Biochemist: The target is an Immunity protein 35 domain-containing protein from Burkholderiaceae.

Target sequence: MVYSQDRQIGGSMDITRDQALQLVREYLDQMDSTESTGGYAVVEGKTIEKQYGWVFVFNSKKYLETGNIIFSLGGNGPIIVERENGRLHQLGSALSLQDSVRQFEEANGFDCQ

Starting minibinder sequence: MPTRKEVRRAMRKALRKQARKKGVDPDKAEEFADPLVDFYMNPPLPLMSVEDTIKMFIRKMAQ

Structural biologist: The structures and binding effects are all computed rather than measured, so they may be mistaken.

Biochemist: The first step is D52L, in the binder's third helix. What happens?

Structural biologist: Predicted affinity falls. Asp52 rests against the target's Thr34 and hydrogen-bonds to it, whereas leucine only grazes the target's Ser36. The binder's Ser49 and Glu51 also lose their hydrogen bonds to Ser36, so the aspartate seems to support a small polar network that a hydrocarbon side chain cannot.

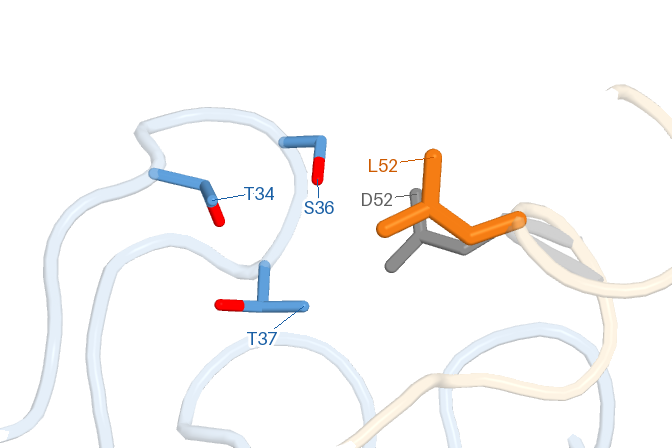
D52L near target Thr34, Ser36 and Thr37, with the old side chain gray, the new one orange and target residues blue. Only one of the repeated predictions is pictured each time, with dashes for its possible hydrogen bonds; only those that persist from model to model count as bonds in the text.

Biochemist: What about Y40H, in the second helix?

Structural biologist: It is predicted to bind better and becomes the parent, the design that later edits build on. The binder's Tyr40 lies along target Ser72, Leu73 and Gly74, hydrogen-bonding to their backbone. Histidine keeps only the bond and packing with Gly74, and binder Val50 loses touch with target Ile69. These lost contacts don't explain the gain.

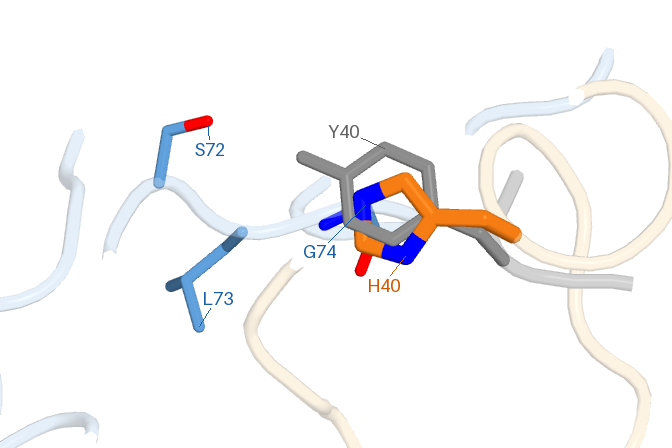
Y40H beside target Ser72, Leu73 and Gly74.

Biochemist: Back at position 52, how does D52Y fare?

Structural biologist: Predicted affinity falls sharply. Tyrosine still leans on target Thr34 but makes no hydrogen bond to it, and binder Glu51 loses its bond to target Ser36. Leucine gives up those bonds too, which suggests that this spot needs a compact hydrogen-bond acceptor more than extra surface.

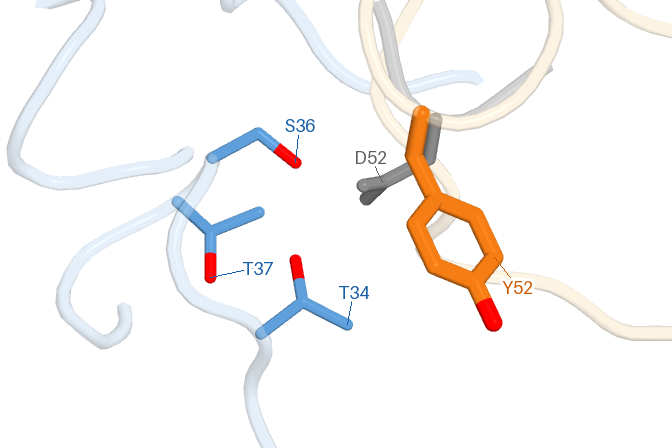
D52Y with target Thr34, Ser36 and Thr37.

Biochemist: And L45S, in the loop between the second and third helices?

Structural biologist: It is predicted to be tolerated, with essentially no change. Neither leucine nor serine makes lasting contact with the target, which probably explains the indifference, although binder Met1 does slip away from target Val57. The parent keeps Leu45.

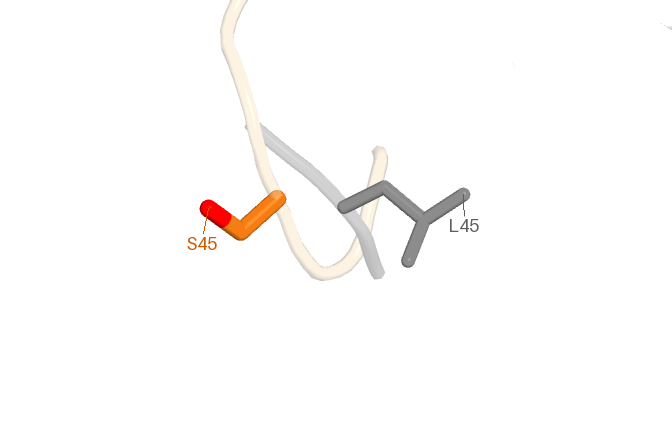
L45S, with no target residue near enough to draw.

Biochemist: What does E51V do in the third helix?

Structural biologist: It is inferior by the score. Valine preserves the backbone hydrogen bond with target Ile70, still touches Ser36 and Ile70, and adds Phe71. However, its side chain cannot replace the glutamate's hydrogen bond to Ser36. Binder Asp52 picks up a bond to that serine, apparently without making up the difference.

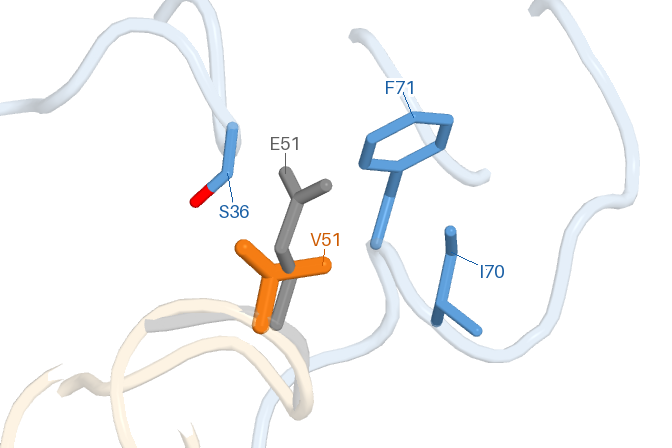
E51V beside target Ser36, Ile70 and Phe71.

Biochemist: How about M48L, in the loop?

Structural biologist: That variant is predicted to bind worse. Methionine and leucine both make a backbone-to-backbone hydrogen bond with target Gly74, so the contacts offer no reason for the drop.

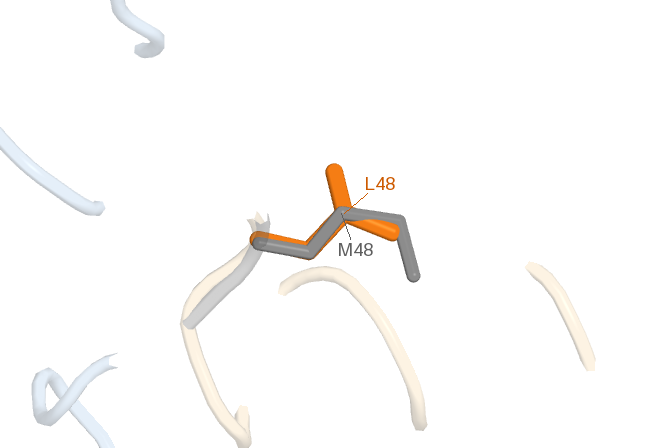
M48L, with no target residue close enough to show.

Biochemist: And an aromatic ring there, M48F?

Structural biologist: This edit is predicted to be damaging too. The backbone bond to target Gly74 persists, and the backbone of binder Leu47 even gains one to the target's Tyr40. Perhaps branched or ring-shaped hydrophobic groups suit this position less than a flexible chain does. The parent is unchanged.

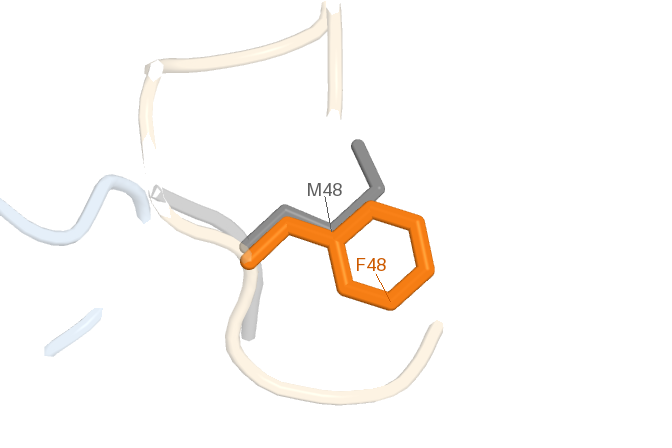
M48F, with no target residue within drawing range.

Biochemist: Moving to the first helix, what comes of A10V?

Structural biologist: Predicted affinity rises, and Val10 joins the parent. Alanine touches only target Ile69, while valine reaches both Ile69 and Ile70. Its extra methyl groups likely cover this hydrophobic patch more fully, outweighing a lost contact between binder Met1 and target Val57.

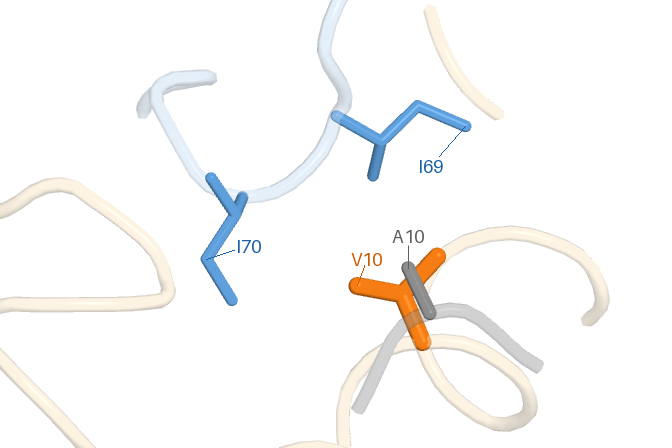
A10V against target Ile69 and Ile70.

Biochemist: The next step is M48K. How does it compare?

Structural biologist: It is superior by the score, so Lys48 is carried forward. The backbone bond with target Gly74 is unchanged, and binder Leu47 stops touching target Tyr40, so no new contact accounts for it. Given the leucine and phenylalanine results, I would infer a water-exposed position that prefers a flexible, charged side chain.

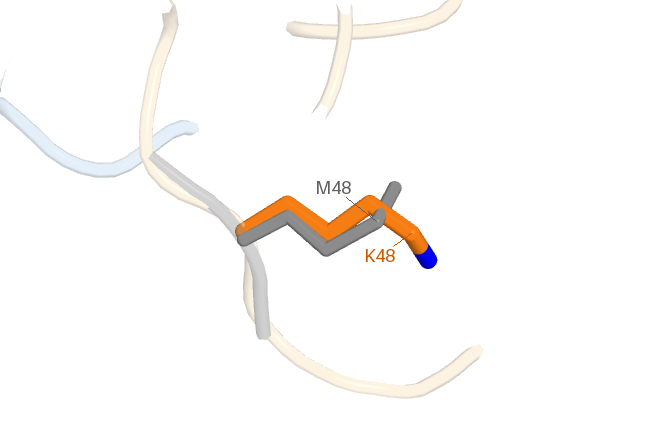
M48K, with no target residue near enough to appear.

Biochemist: What about M41H, at the end of the second helix?

Structural biologist: It is predicted to be advantageous and enters the parent. Like methionine, histidine makes a backbone hydrogen bond with target Gly75. It also bonds to target Ser93 through its own backbone, while its ring bonds to that serine's backbone, and binder Leu47 regains target Tyr40. The ring nitrogens plausibly help by offering polar partners that methionine lacks.

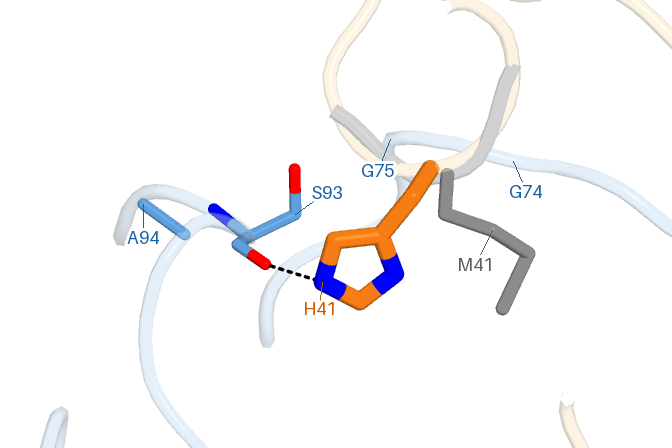
M41H among target Gly74, Gly75, Ser93 and Ala94.

Biochemist: What happens with L47R, in the loop?

Structural biologist: It is predicted to bind far worse. Leu47 nestles among target Met31, Tyr40, Phe58, Leu73 and Gly75, a largely hydrophobic pocket. Arginine keeps Met31 and Gly75 but leaves the others, touching target Asn76 and Gln90 and hydrogen-bonding to Tyr27 and Gln90. Binder Pro43 also loses target Gly74. The new polar bonds seem a poor trade for burying leucine.

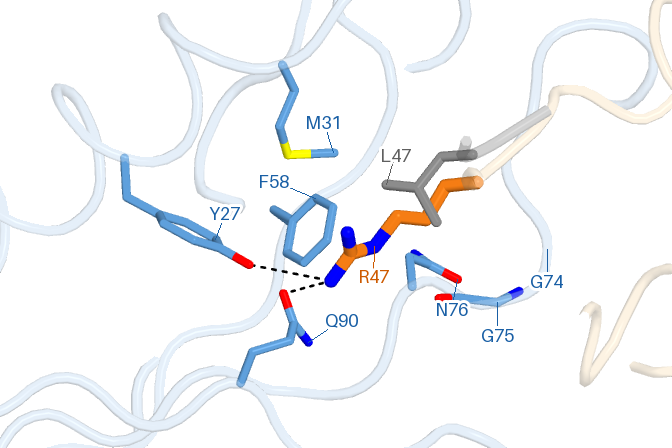
L47R with target Tyr27, Met31, Phe58, Asn76 and Gln90 among the residues drawn.

Biochemist: And E51S, back in the third helix?

Structural biologist: Predicted affinity falls. Serine retains the packing and backbone bond with target Ile70 but loses Ser36 altogether, and binder Leu47 loses target Tyr40. As with valine, binder Asp52 bonds to Ser36 instead. Polarity alone appears insufficient here, and the glutamate's reach probably matters too.

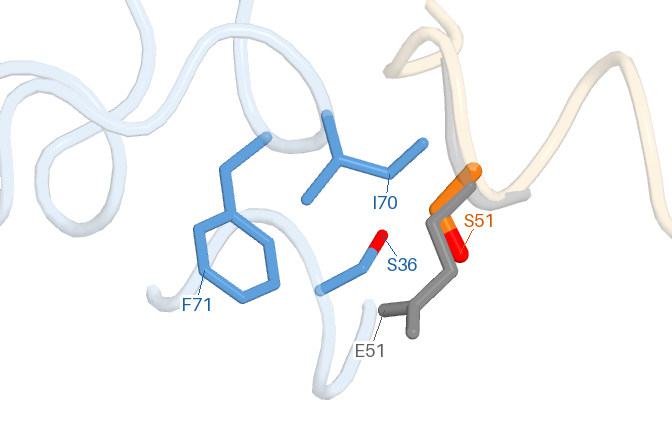
E51S near target Ser36, Ile70 and Phe71.

Biochemist: How does L47T fare?

Structural biologist: It is inferior to the parent by the score. Threonine hydrogen-bonds to the backbone of target Gly74 and touches Asn76, but gives up all of leucine's pocket contacts. The backbone bond with target Gly75 also shifts from binder His41 to His40. Threonine is probably too short and polar to fill the pocket.

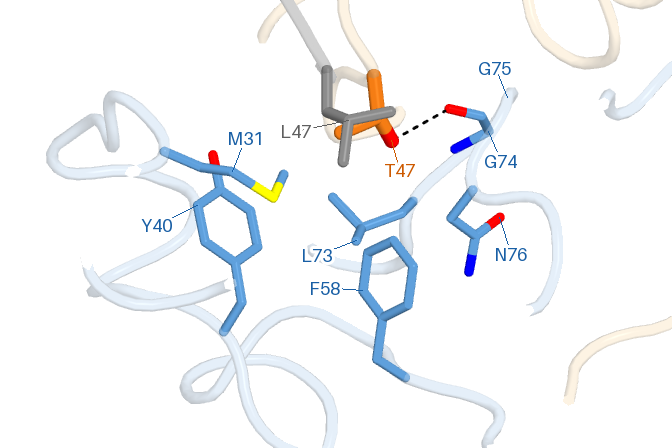
L47T amid target residues including Met31, Tyr40, Phe58, Gly74 and Asn76.

Biochemist: What does S49A do, just before the third helix?

Structural biologist: It is predicted to be severely damaging. Ser49 hydrogen-bonds to target Ser36 and sits against Phe71. With alanine, the binder cannot be placed reliably on the target, so there are no new contacts to interpret. Since only a hydroxyl is removed, its hydrogen bond may be important for seating the loop.

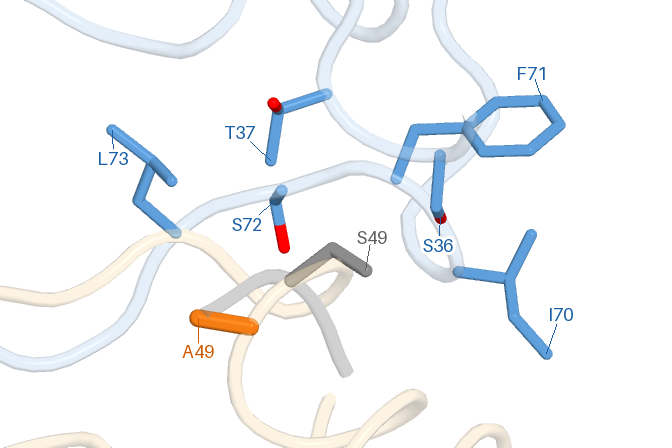
S49A laid onto the parent's pose, near target Ser36, Thr37 and Ile70 through Leu73.

Biochemist: What about a negative charge in the loop, L47E?

Structural biologist: Predicted affinity falls steeply. Glutamate still touches target Met31 and Phe58, adds Asn76 and bonds to Gln90, but abandons Tyr40, Leu73 and Gly75. Binder His41 and Asn42 also lose hydrogen bonds to target Gly75 and Ser93, respectively. Both charges fare badly at position 47, consistent with the cost of moving a charged group from water into hydrophobic surroundings.

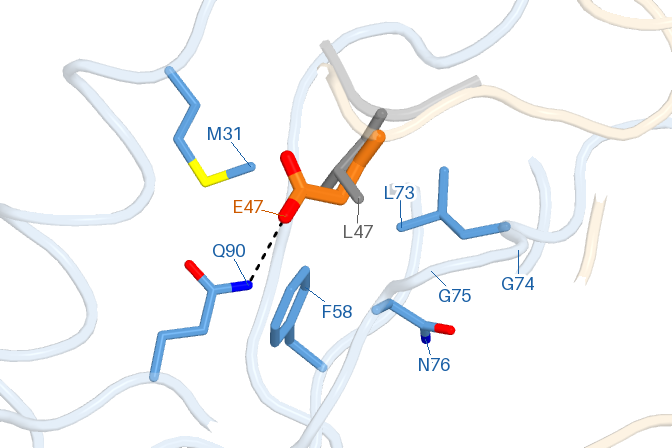
L47E with target Met31, Phe58, Leu73 through Asn76, and Gln90.

Biochemist: And K48R?

Structural biologist: It is predicted to bind about equally well, and the parent keeps lysine. Arginine makes the same backbone bond with target Gly74, while binder His40 gains one with target Gly75 to no evident benefit. That fits a position where either long, positively charged side chain serves.

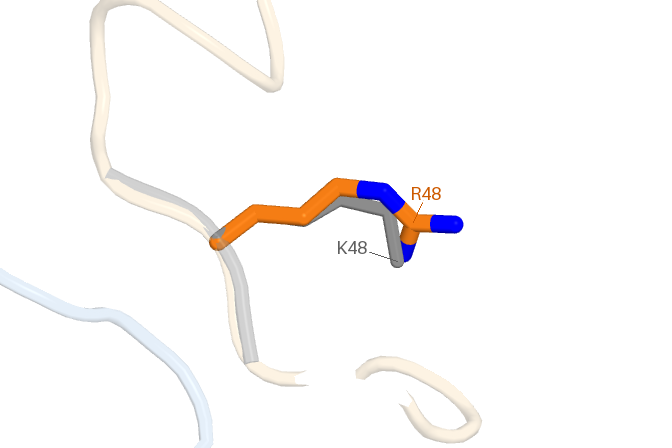
K48R, with no target residue close enough to draw.

Biochemist: What happens with V50Y, at the start of the third helix?

Structural biologist: It is predicted to bind much worse. Tyrosine keeps valine's backbone bonds with target Ile70 and Ser72 and extends its packing from Ile70 to Ser72. Some contacts appear elsewhere, such as binder Ala14 against target Ile70, but binder Met1 and Pro2 lose target Val57 and Ser72, respectively, and binder His41 loses its bond to target Gly75. The large ring may be nudging the binder out of position.

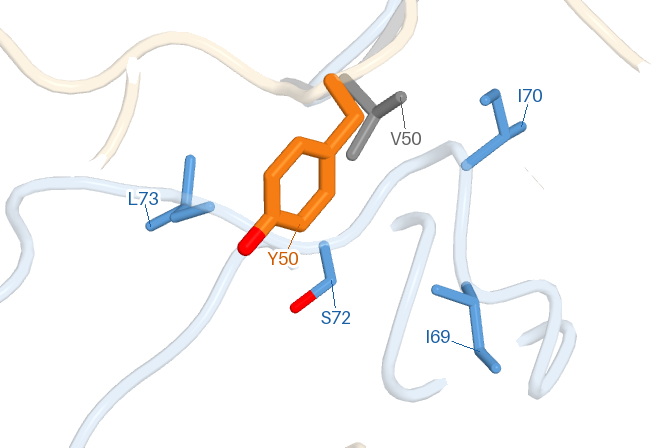
V50Y beside target Ile69, Ile70, Ser72 and Leu73.

Biochemist: Which design ranks highest overall?

Structural biologist: The one carrying A10V/Y40H/M41H/M48K. It is predicted to bind far better than the start, and its interface is modelled with confidence.

Its sequence: MPTRKEVRRVMRKALRKQARKKGVDPDKAEEFADPLVDFHHNPPLPLKSVEDTIKMFIRKMAQ

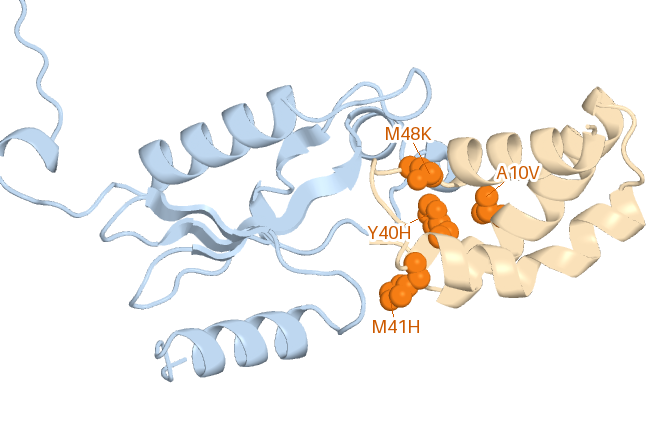
The whole final complex, with the target pale blue, the binder pale orange and the A10V/Y40H/M41H/M48K side chains as orange spheres.

Biochemist: So what does this target want from a binder?

Structural biologist: The predictions favor modestly sized hydrophobic side chains at two sites. Binder Leu47 fills the pocket around target Met31, Tyr40, Phe58 and Leu73, while binder Val10 and Val50, alongside Pro2, cover the target's Ile69 and Ile70 patch.

They also favor a run of hydrogen bonds. The backbone at binder positions 41, 48, 50 and 51 pairs with the target's stretch from Ile70 to Gly75, and histidines at 40 and 41 engage target Gly74 and Ser93. Binder Ser49, Glu51 and Asp52 supply a hydroxyl and carboxylates for target Ser36 and Thr34. Binder position 48 does best with lysine or arginine, and 45 accepts leucine or serine.

In the binder, the predictions argue against charged or small polar residues at 47, leucine or phenylalanine at 48, a bulky ring at 50, and any edit that sacrifices the side-chain hydrogen bonds at 49, 51 or 52.